Interviewer: What surface does this nanobody cover on its target, an Hpt domain-containing protein from Eubacteriales?

The target sequence is: MTIKQCYQAMGADFEEIFQRIPSEAMIRKFAVKFPEDKSFAELTKALEQGDVETAFRAAHTIKGLCLTLGFSHLTAPASELTELLRAGRLDGSEALYDQLAQAYNRTVELLRAVD

The starting nanobody is: EVQLVESGGGVVQPGRSLRLSCAASGFISDDDAIHWVRQAPGKGLEWIGNIFLGGVAAYNPSLKSLVTISRDDSTNTLYLQMNSLRAEDTAIYYCARSSFAGMGDISDFESWGKGTLVTVSS

Modelled complex:
Amino acid sequence: MTIKQCYQAMGADFEEIFQRIPSEAMIRKFAVKFPEDKSFAELTKALEQGDVETAFRAAHTIKGLCLTLGFSHLTAPASELTELLRAGRLDGSEALYDQLAQAYNRTVELLRAVD
Amino acid sequence: EVQLVESGGGVVQPGRSLRLSCAASGFISDDDAIHWVRQAPGKGLEWIGNIFLGGVAAYNPSLKSLVTISRDDSTNTLYLQMNSLRAEDTAIYYCARSSFAGMGDISDFESWGKGTLVTVSS
């Protein structure tokens, strides 16, 4: 599928990101690298270990990538999780992580189908 | 070790144009962007736009018709062309660098220049 079709399938707004990066080729170039970023695996491991500082840094990187790429479907759970972890808290993180993980896994699956 | 220096600010009459420069030194990754940001008196930071290596520029939709961002690779200098200036365009204008992951949040921008003041006044 095309990168534009991929954005539509994930529930993101391709026209919004195109207004900020007016090149479909550049959007595709950066978006297909998202599955290769290690921050989600790092987030998962850090939360399992109770390592709030590492979890914060990983969540913050994920939030940043989502904002940059216009993955608006991920931004809310990523931002909420980032702010919880910035405050040094773990209570409530499981629910936010589960929301983020579900949307993240679908997004990665779709991006791997881009031609 | 990335250093950014803005220049070209000053007093300009309404309706005129002005071109600002951002001289960059040090290493900039292919995935990094250089941004223009402004801060009007008593206001927060307002993102104007950015440019990547390779020359693709992106803009704040509310300012898109007023500005053009360009790059001269031979001098490693970025430009902000502003047209039809109004009093509300009075601000300190900064350039800053971000990683790709940081470009979605202005609080994550790095290597800020000191800024150049633009005053639009009769």
């Amino acid at each position: 599928m095309t990168i534009k079709q991929c954005y539509q399938a994930m529930g993101a707004d391709f026209e919004e990101i195109f207004q900020r990066i007016p090149s479909e080729a550049m959007i595709r170039k950066f978006a297909v690298k998202f599955p290769e970023d290690k921050s989600f695996a790092e987030l998962t491991k850090a939360l399992e270990q109770g390592d709030v500082e590492t979890a914060f840094r990983a969540a913050h990187t994920i939030k940043g990538l989502c904002l940059t790429l216009g993955f608006s479907h991920l931004t809310a759970p990523a931002s909420e999780l980032t702010e919880l972890l910035r405050a040094g808290r773990l209570d409530g993180s499981e629910a936010l992580y589960d929301q983020l993980a579900q949307a993240y896994n679908r997004t990665v699956e779709l991006l791997r189908a881009v031609d | 070790e990335v250093q950014l220096v803005e220049s070209g600010g000053g007093v300009v009459q309404p309706g005129r144009s002005l071109r600002l420069s951002c001289a960059a030194s040090g290493f900039i990754s292919d995935d990094d962007a250089i941004h223009w940001v402004r801060q009007a008196p008593g206001k927060g930071l307002e993102w104007i736009g950015n440019i990547f290596l390779g020359g693709v520029a992106a803009y704040n939709p509310s300012l898109k018709s007023l500005v053009t961002i360009s790059r001269d690779d031979s001098t490693n200098t970025l430009y902000l062309q502003m047209n039809s200036l109004r009093a509300e365009d009075t601000a300190i204008y900064y350039c800053a660098r971000s990683s790709f992951a940081g470009m979605g949040d202005i609080s994550d921008f790095e290597s800020w220049g000191k800024g150049t003041l633009v005053t639009v006044s009769s």

Designer: A mostly helical one. The target offers hydrophobic side chains such as M26, F30 and L65, polar ones such as R20, K33, H60 and T68, and a loop from I21 to S23. Numbering is sequential along each chain, with no antibody scheme. Every structure and outcome here is a computed view of the interface, not a laboratory measurement.

Interviewer: In the binder's CDR2, F52 rests against target M26 and F30. What happens to binding with F52->V?

Designer: Predicted binding decreases. The mutant cannot be placed reliably, and valine is probably too short to cover that hydrophobic patch.

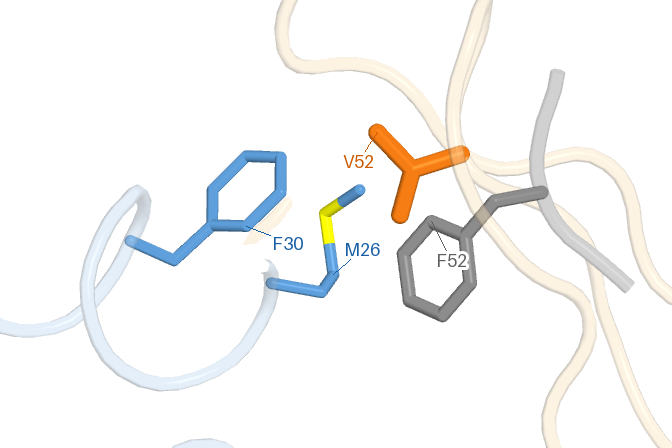
F52->V beside target M26 and F30, with the old side chain gray, the new one orange and target residues blue. The close-ups each come from a single predicted structure, whose polar contacts are dashed; the text goes by what most predictions agree on, which may be fewer bonds.

Interviewer: D31 in CDR1 touches target F30 and forms a salt bridge with K33. Does D31->Y hold on as well?

Designer: No, it is predicted to hold less well, with no dependable placement. Tyrosine lacks the charge to pair with lysine, which may account for the loss.

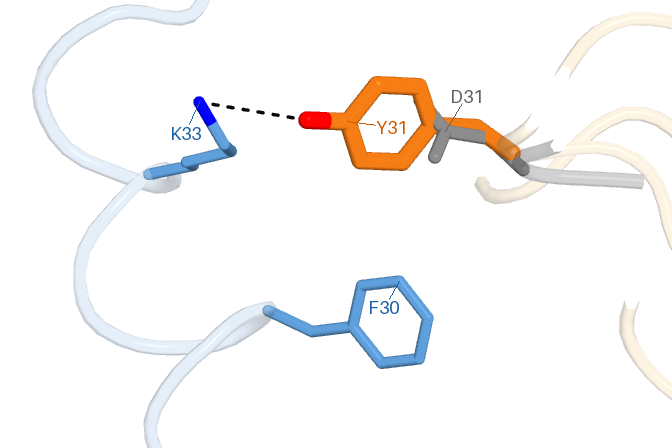
D31->Y near target F30 and K33.

Interviewer: D105 in CDR3 grazes target K63 and L67. Up, down or flat for D105->Q?

Designer: Down, in the prediction. The binding geometry is uncertain, but the aspartate's charge may help near the target lysine.

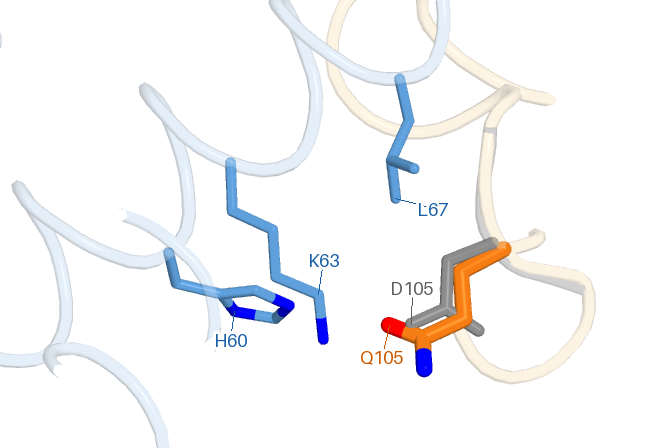
D105->Q laid onto the earlier pose, with target H60, K63 and L67.

Interviewer: A101 in CDR3 sits against target L65. What does A101->Y do to affinity?

Designer: It reduces predicted affinity. No clear arrangement emerges, perhaps because the ring needs more room than this spot offers.

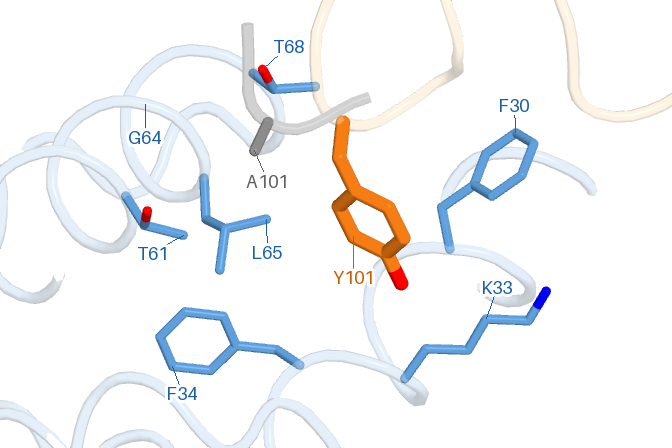
A101->Y among target residues including T61, G64, L65 and T68.

Interviewer: A58 in CDR2 contacts target R20 and P22. True or false: A58->G binds less well than the baseline, still our starting design.

Designer: False; it is predicted to bind better. Glycine only brushes target Q19, R20 and P22, but binder Y59 gains a backbone-to-backbone hydrogen bond with target Q19, which framework P61 now touches too. Binder D31 loses its salt bridge. Removing the methyl may let this stretch settle closer. This mutant becomes the baseline.

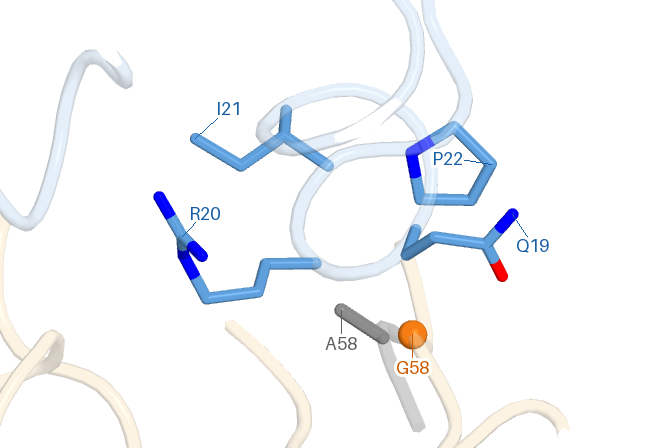
A58->G beside target Q19, R20, I21 and P22.

Interviewer: Take that CDR2 residue, Y59, with its backbone bond to target Q19. What happens with Y59->M?

Designer: Modelled binding decreases. The backbone bond survives, so the contacts don't explain the drop.

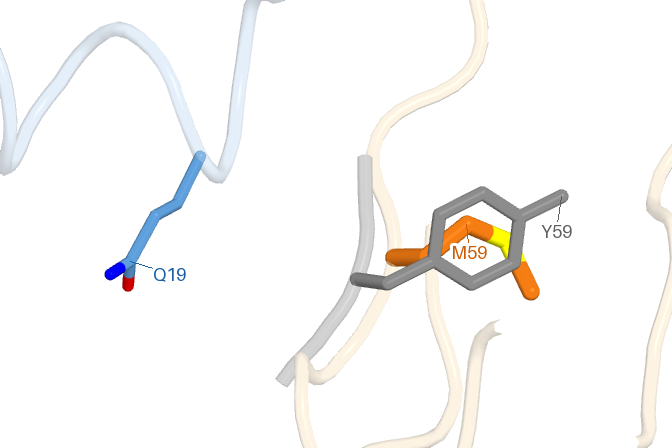
Y59->M near target Q19.

Interviewer: V56 in CDR2 lies against target P22 and M26. Does V56->I hold on as well?

Designer: Yes, about as well, by prediction. Isoleucine keeps target P22 but not M26, and binder F52 loses target F30. The extra carbon seems tolerated without benefit, so the baseline keeps valine.

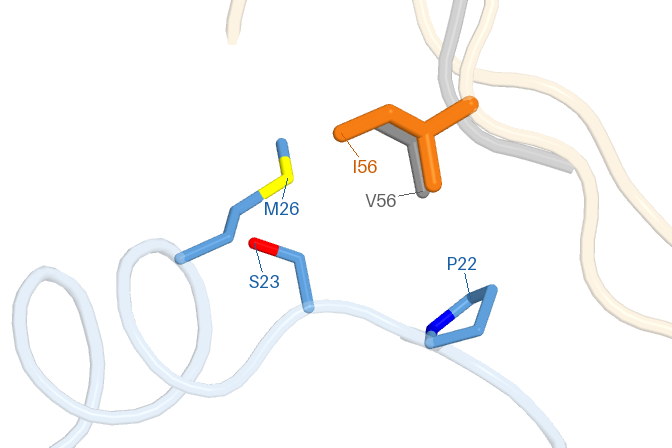
V56->I with target P22, S23 and M26.

Interviewer: In this baseline, binder F52 touches target I21, M26 and F30. Up, down or flat for F52->V here?

Designer: Sharply down, as computed. Again there is no trustworthy placement, suggesting that valine cannot replace the ring's broad surface in either background.

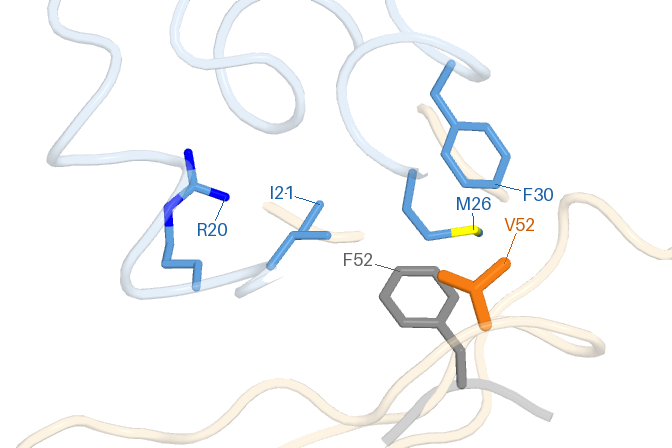
F52->V with target R20, I21, M26 and F30.

Interviewer: D108 in CDR3 hydrogen-bonds to target H60. What does D108->G do to affinity?

Designer: It greatly reduces expected affinity. Glycine makes no lasting contact, and new salt bridges from binder D31 to target K29 and K33 don't compensate. The histidine bond probably matters, though glycine could also loosen the loop.

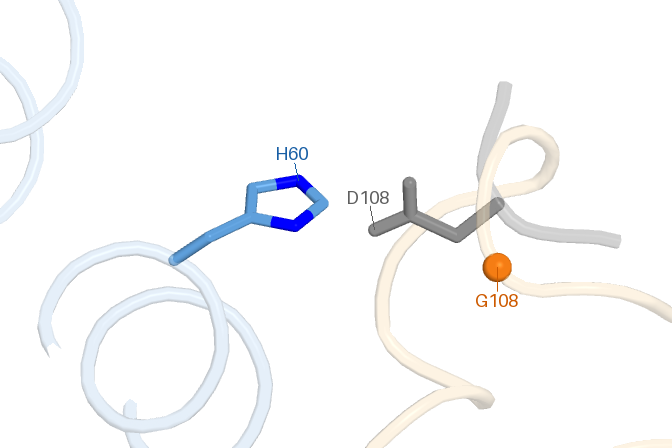
D108->G opposite target H60.

Interviewer: Binder G58 lightly touches target Q19, R20 and P22. True or false: G58->D binds less well than the baseline.

Designer: True, far less well in the prediction, and its position on the target is unresolved. Despite the nearby arginine, space seems to matter more than charge, which also fits glycine outranking alanine.

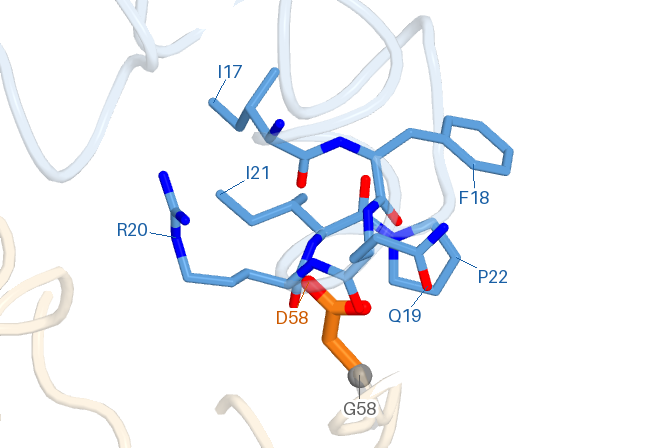
G58->D laid onto the earlier pose, with target I17 through P22.

Interviewer: Back to binder V56, against target P22 and M26. What happens with V56->F?

Designer: Predicted binding falls steeply. Phenylalanine gives up both contacts and meets target S23 instead. The site apparently accepts valine or isoleucine but cannot seat a ring.

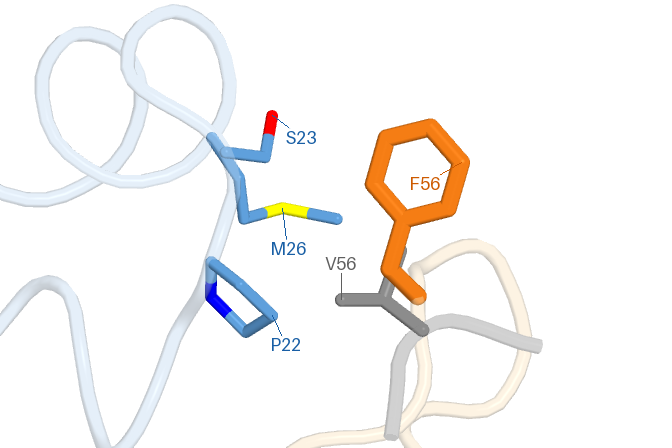
V56->F with target P22, S23 and M26.

Interviewer: Binder A101 still rests on target L65. Does A101->Y hold on as well as the present baseline?

Designer: No, its modelled grip is much weaker. Tyrosine keeps target L65 and adds a backbone hydrogen bond to T68, while binder D31 pairs with target K29. But binder D108 loses target H60, so the bulk may displace another part of CDR3.

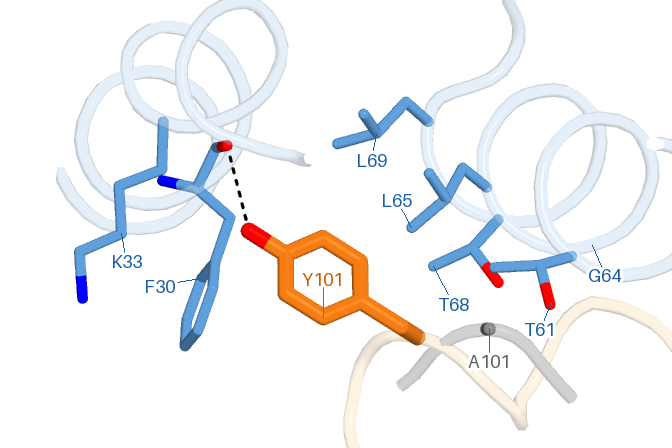
A101->Y among target residues including F30, L65, T68 and L69.

Interviewer: Binder D105 skims target K63 and L67. Up, down or flat for D105->I?

Designer: Far down, by prediction. Isoleucine meets target H60 and the nanobody shifts. Its D31 gains a salt bridge to target K29, but its P61 and A101 lose target Q19 and L65, respectively. Together with the glutamine result, this suggests that aspartate helps orient the binder despite little direct contact.

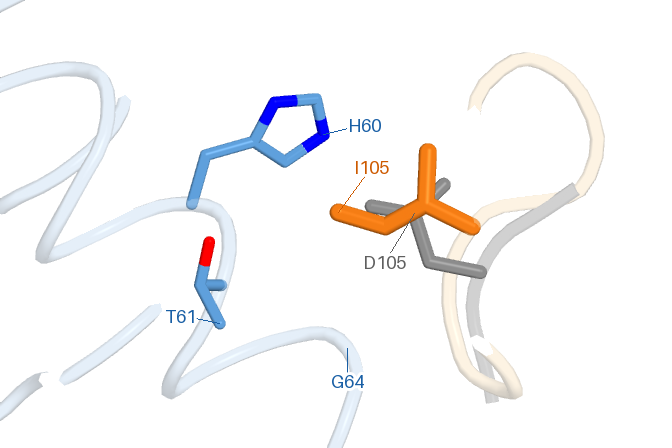
D105->I with the old binder laid onto the new pose, near target H60, T61 and G64.

Interviewer: What does A101->M, at the binder's contact with target L65, do to affinity?

Designer: It reduces computed affinity severely. Methionine reaches target T61 as well as L65, and binder D31 pairs with target K29, yet binder D108 again loses target H60. Flexible bulk seems to disturb the loop much as a ring does.

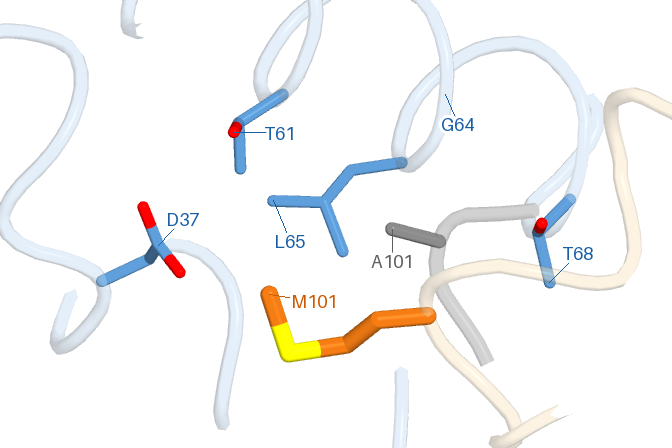
A101->M with target D37, T61, G64, L65 and T68.

Interviewer: M103 in CDR3 lies against target I21 and T68. True or false: M103->D binds less well than the baseline.

Designer: True; predicted binding is far weaker, with no settled arrangement. A short, charged side chain probably cannot replace methionine's nonpolar contact and is costly to bury.

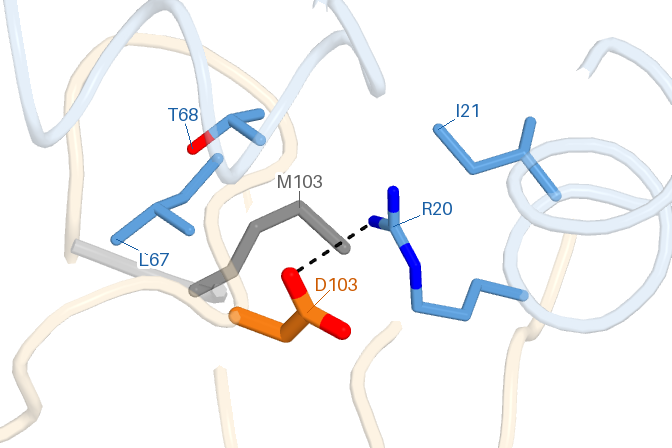
M103->D near target R20, I21, L67 and T68.

Interviewer: Its neighbor G104 makes a backbone hydrogen bond to target T68. What happens with G104->A?

Designer: Predicted binding increases. Alanine rests on target L67 in place of that bond, and binder D31 regains its salt bridge with target K33. The methyl may add hydrophobic contact while steadying the loop. This substitution joins A58->G in the baseline.

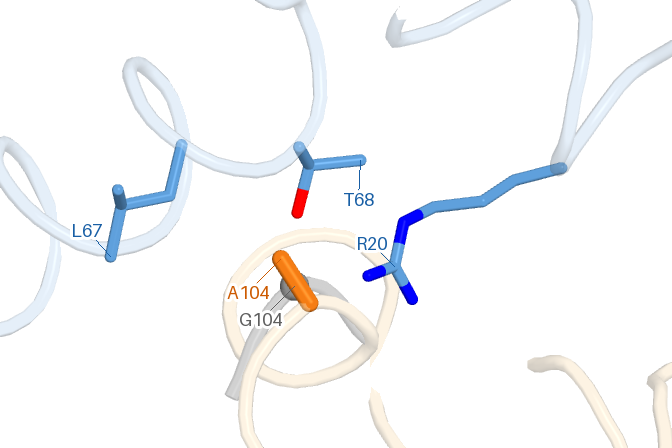
G104->A beside target R20, L67 and T68.

Interviewer: Binder F52 still contacts target I21, M26 and F30. Does F52->Y hold on as well?

Designer: No, it is expected to hold far less well, and it has no reliable placement. Tyrosine adds only a hydroxyl, which may be too polar or too crowded in this patch.

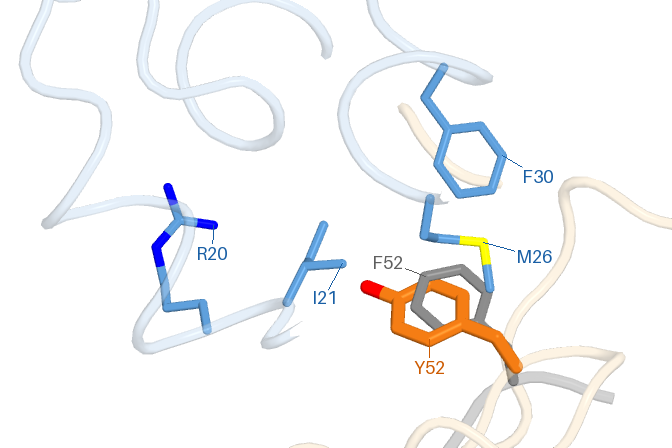
F52->Y with target R20, I21, M26 and F30.

Interviewer: G54 in CDR2 has no consistent contact with the target. Up, down or flat for G54->N?

Designer: Up, in the prediction, so it is carried forward. Asparagine only grazes target M26, which hardly explains the gain. An effect on loop shape is possible.

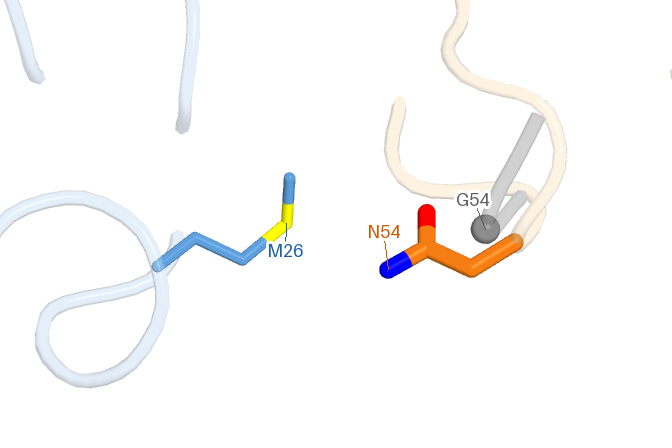
G54->N near target M26.

Interviewer: Which design ranks highest overall?

Designer: The one with G54->N + A58->G + G104->A. It is predicted to bind far better than the start, with a confidently modelled interface.

Its sequence is: EVQLVESGGGVVQPGRSLRLSCAASGFISDDDAIHWVRQAPGKGLEWIGNIFLNGVAGYNPSLKSLVTISRDDSTNTLYLQMNSLRAEDTAIYYCARSSFAGMADISDFESWGKGTLVTVSS

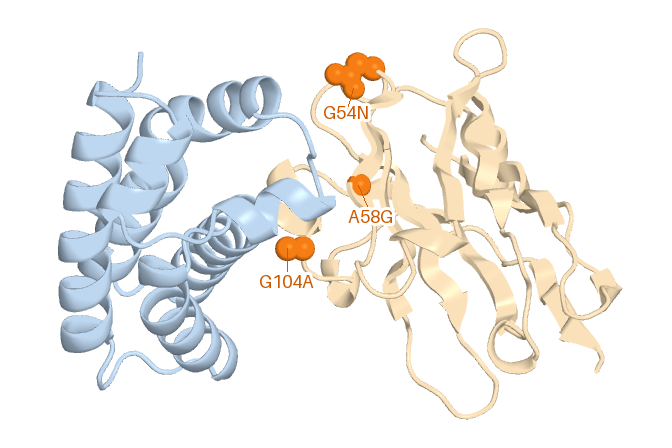
The whole final complex, with the target pale blue, the binder pale orange and side chains that differ from the start as orange spheres.

Interviewer: So what does this target want from a binder?

Designer: The predictions favor closely fitted hydrophobic contacts. In CDR2, that means phenylalanine at 52 against target I21, M26 and F30, and valine or isoleucine at 56 against target P22. In CDR3, M103 covers target R20, I21 and T68. Binder F100 spans target I21, F30, L65, T68 and L69, although no mutant tests it.

They also favor small residues where space appears tight: glycine at binder position 58, and alanines at 101 and 104, facing target L65 and L67.

Among polar contacts, they favor binder D108 bonded to target H60, binder D31 near target K33, and binder Y59 with its backbone bonded to target Q19. The binder's D105 and N54 are preferred despite little contact, while its W47 and N50 meet target R20 but are untested.

The changes to avoid, by these predictions, are bulk at binder position 101, a ring at 56, aspartate at 58 or 103, shrinking F52 or adding a hydroxyl to it, and giving up Y59 or the aspartates at 31, 105 and 108. A larger side chain can add contacts locally and still weaken predicted binding, so judge each substitution by the whole interface.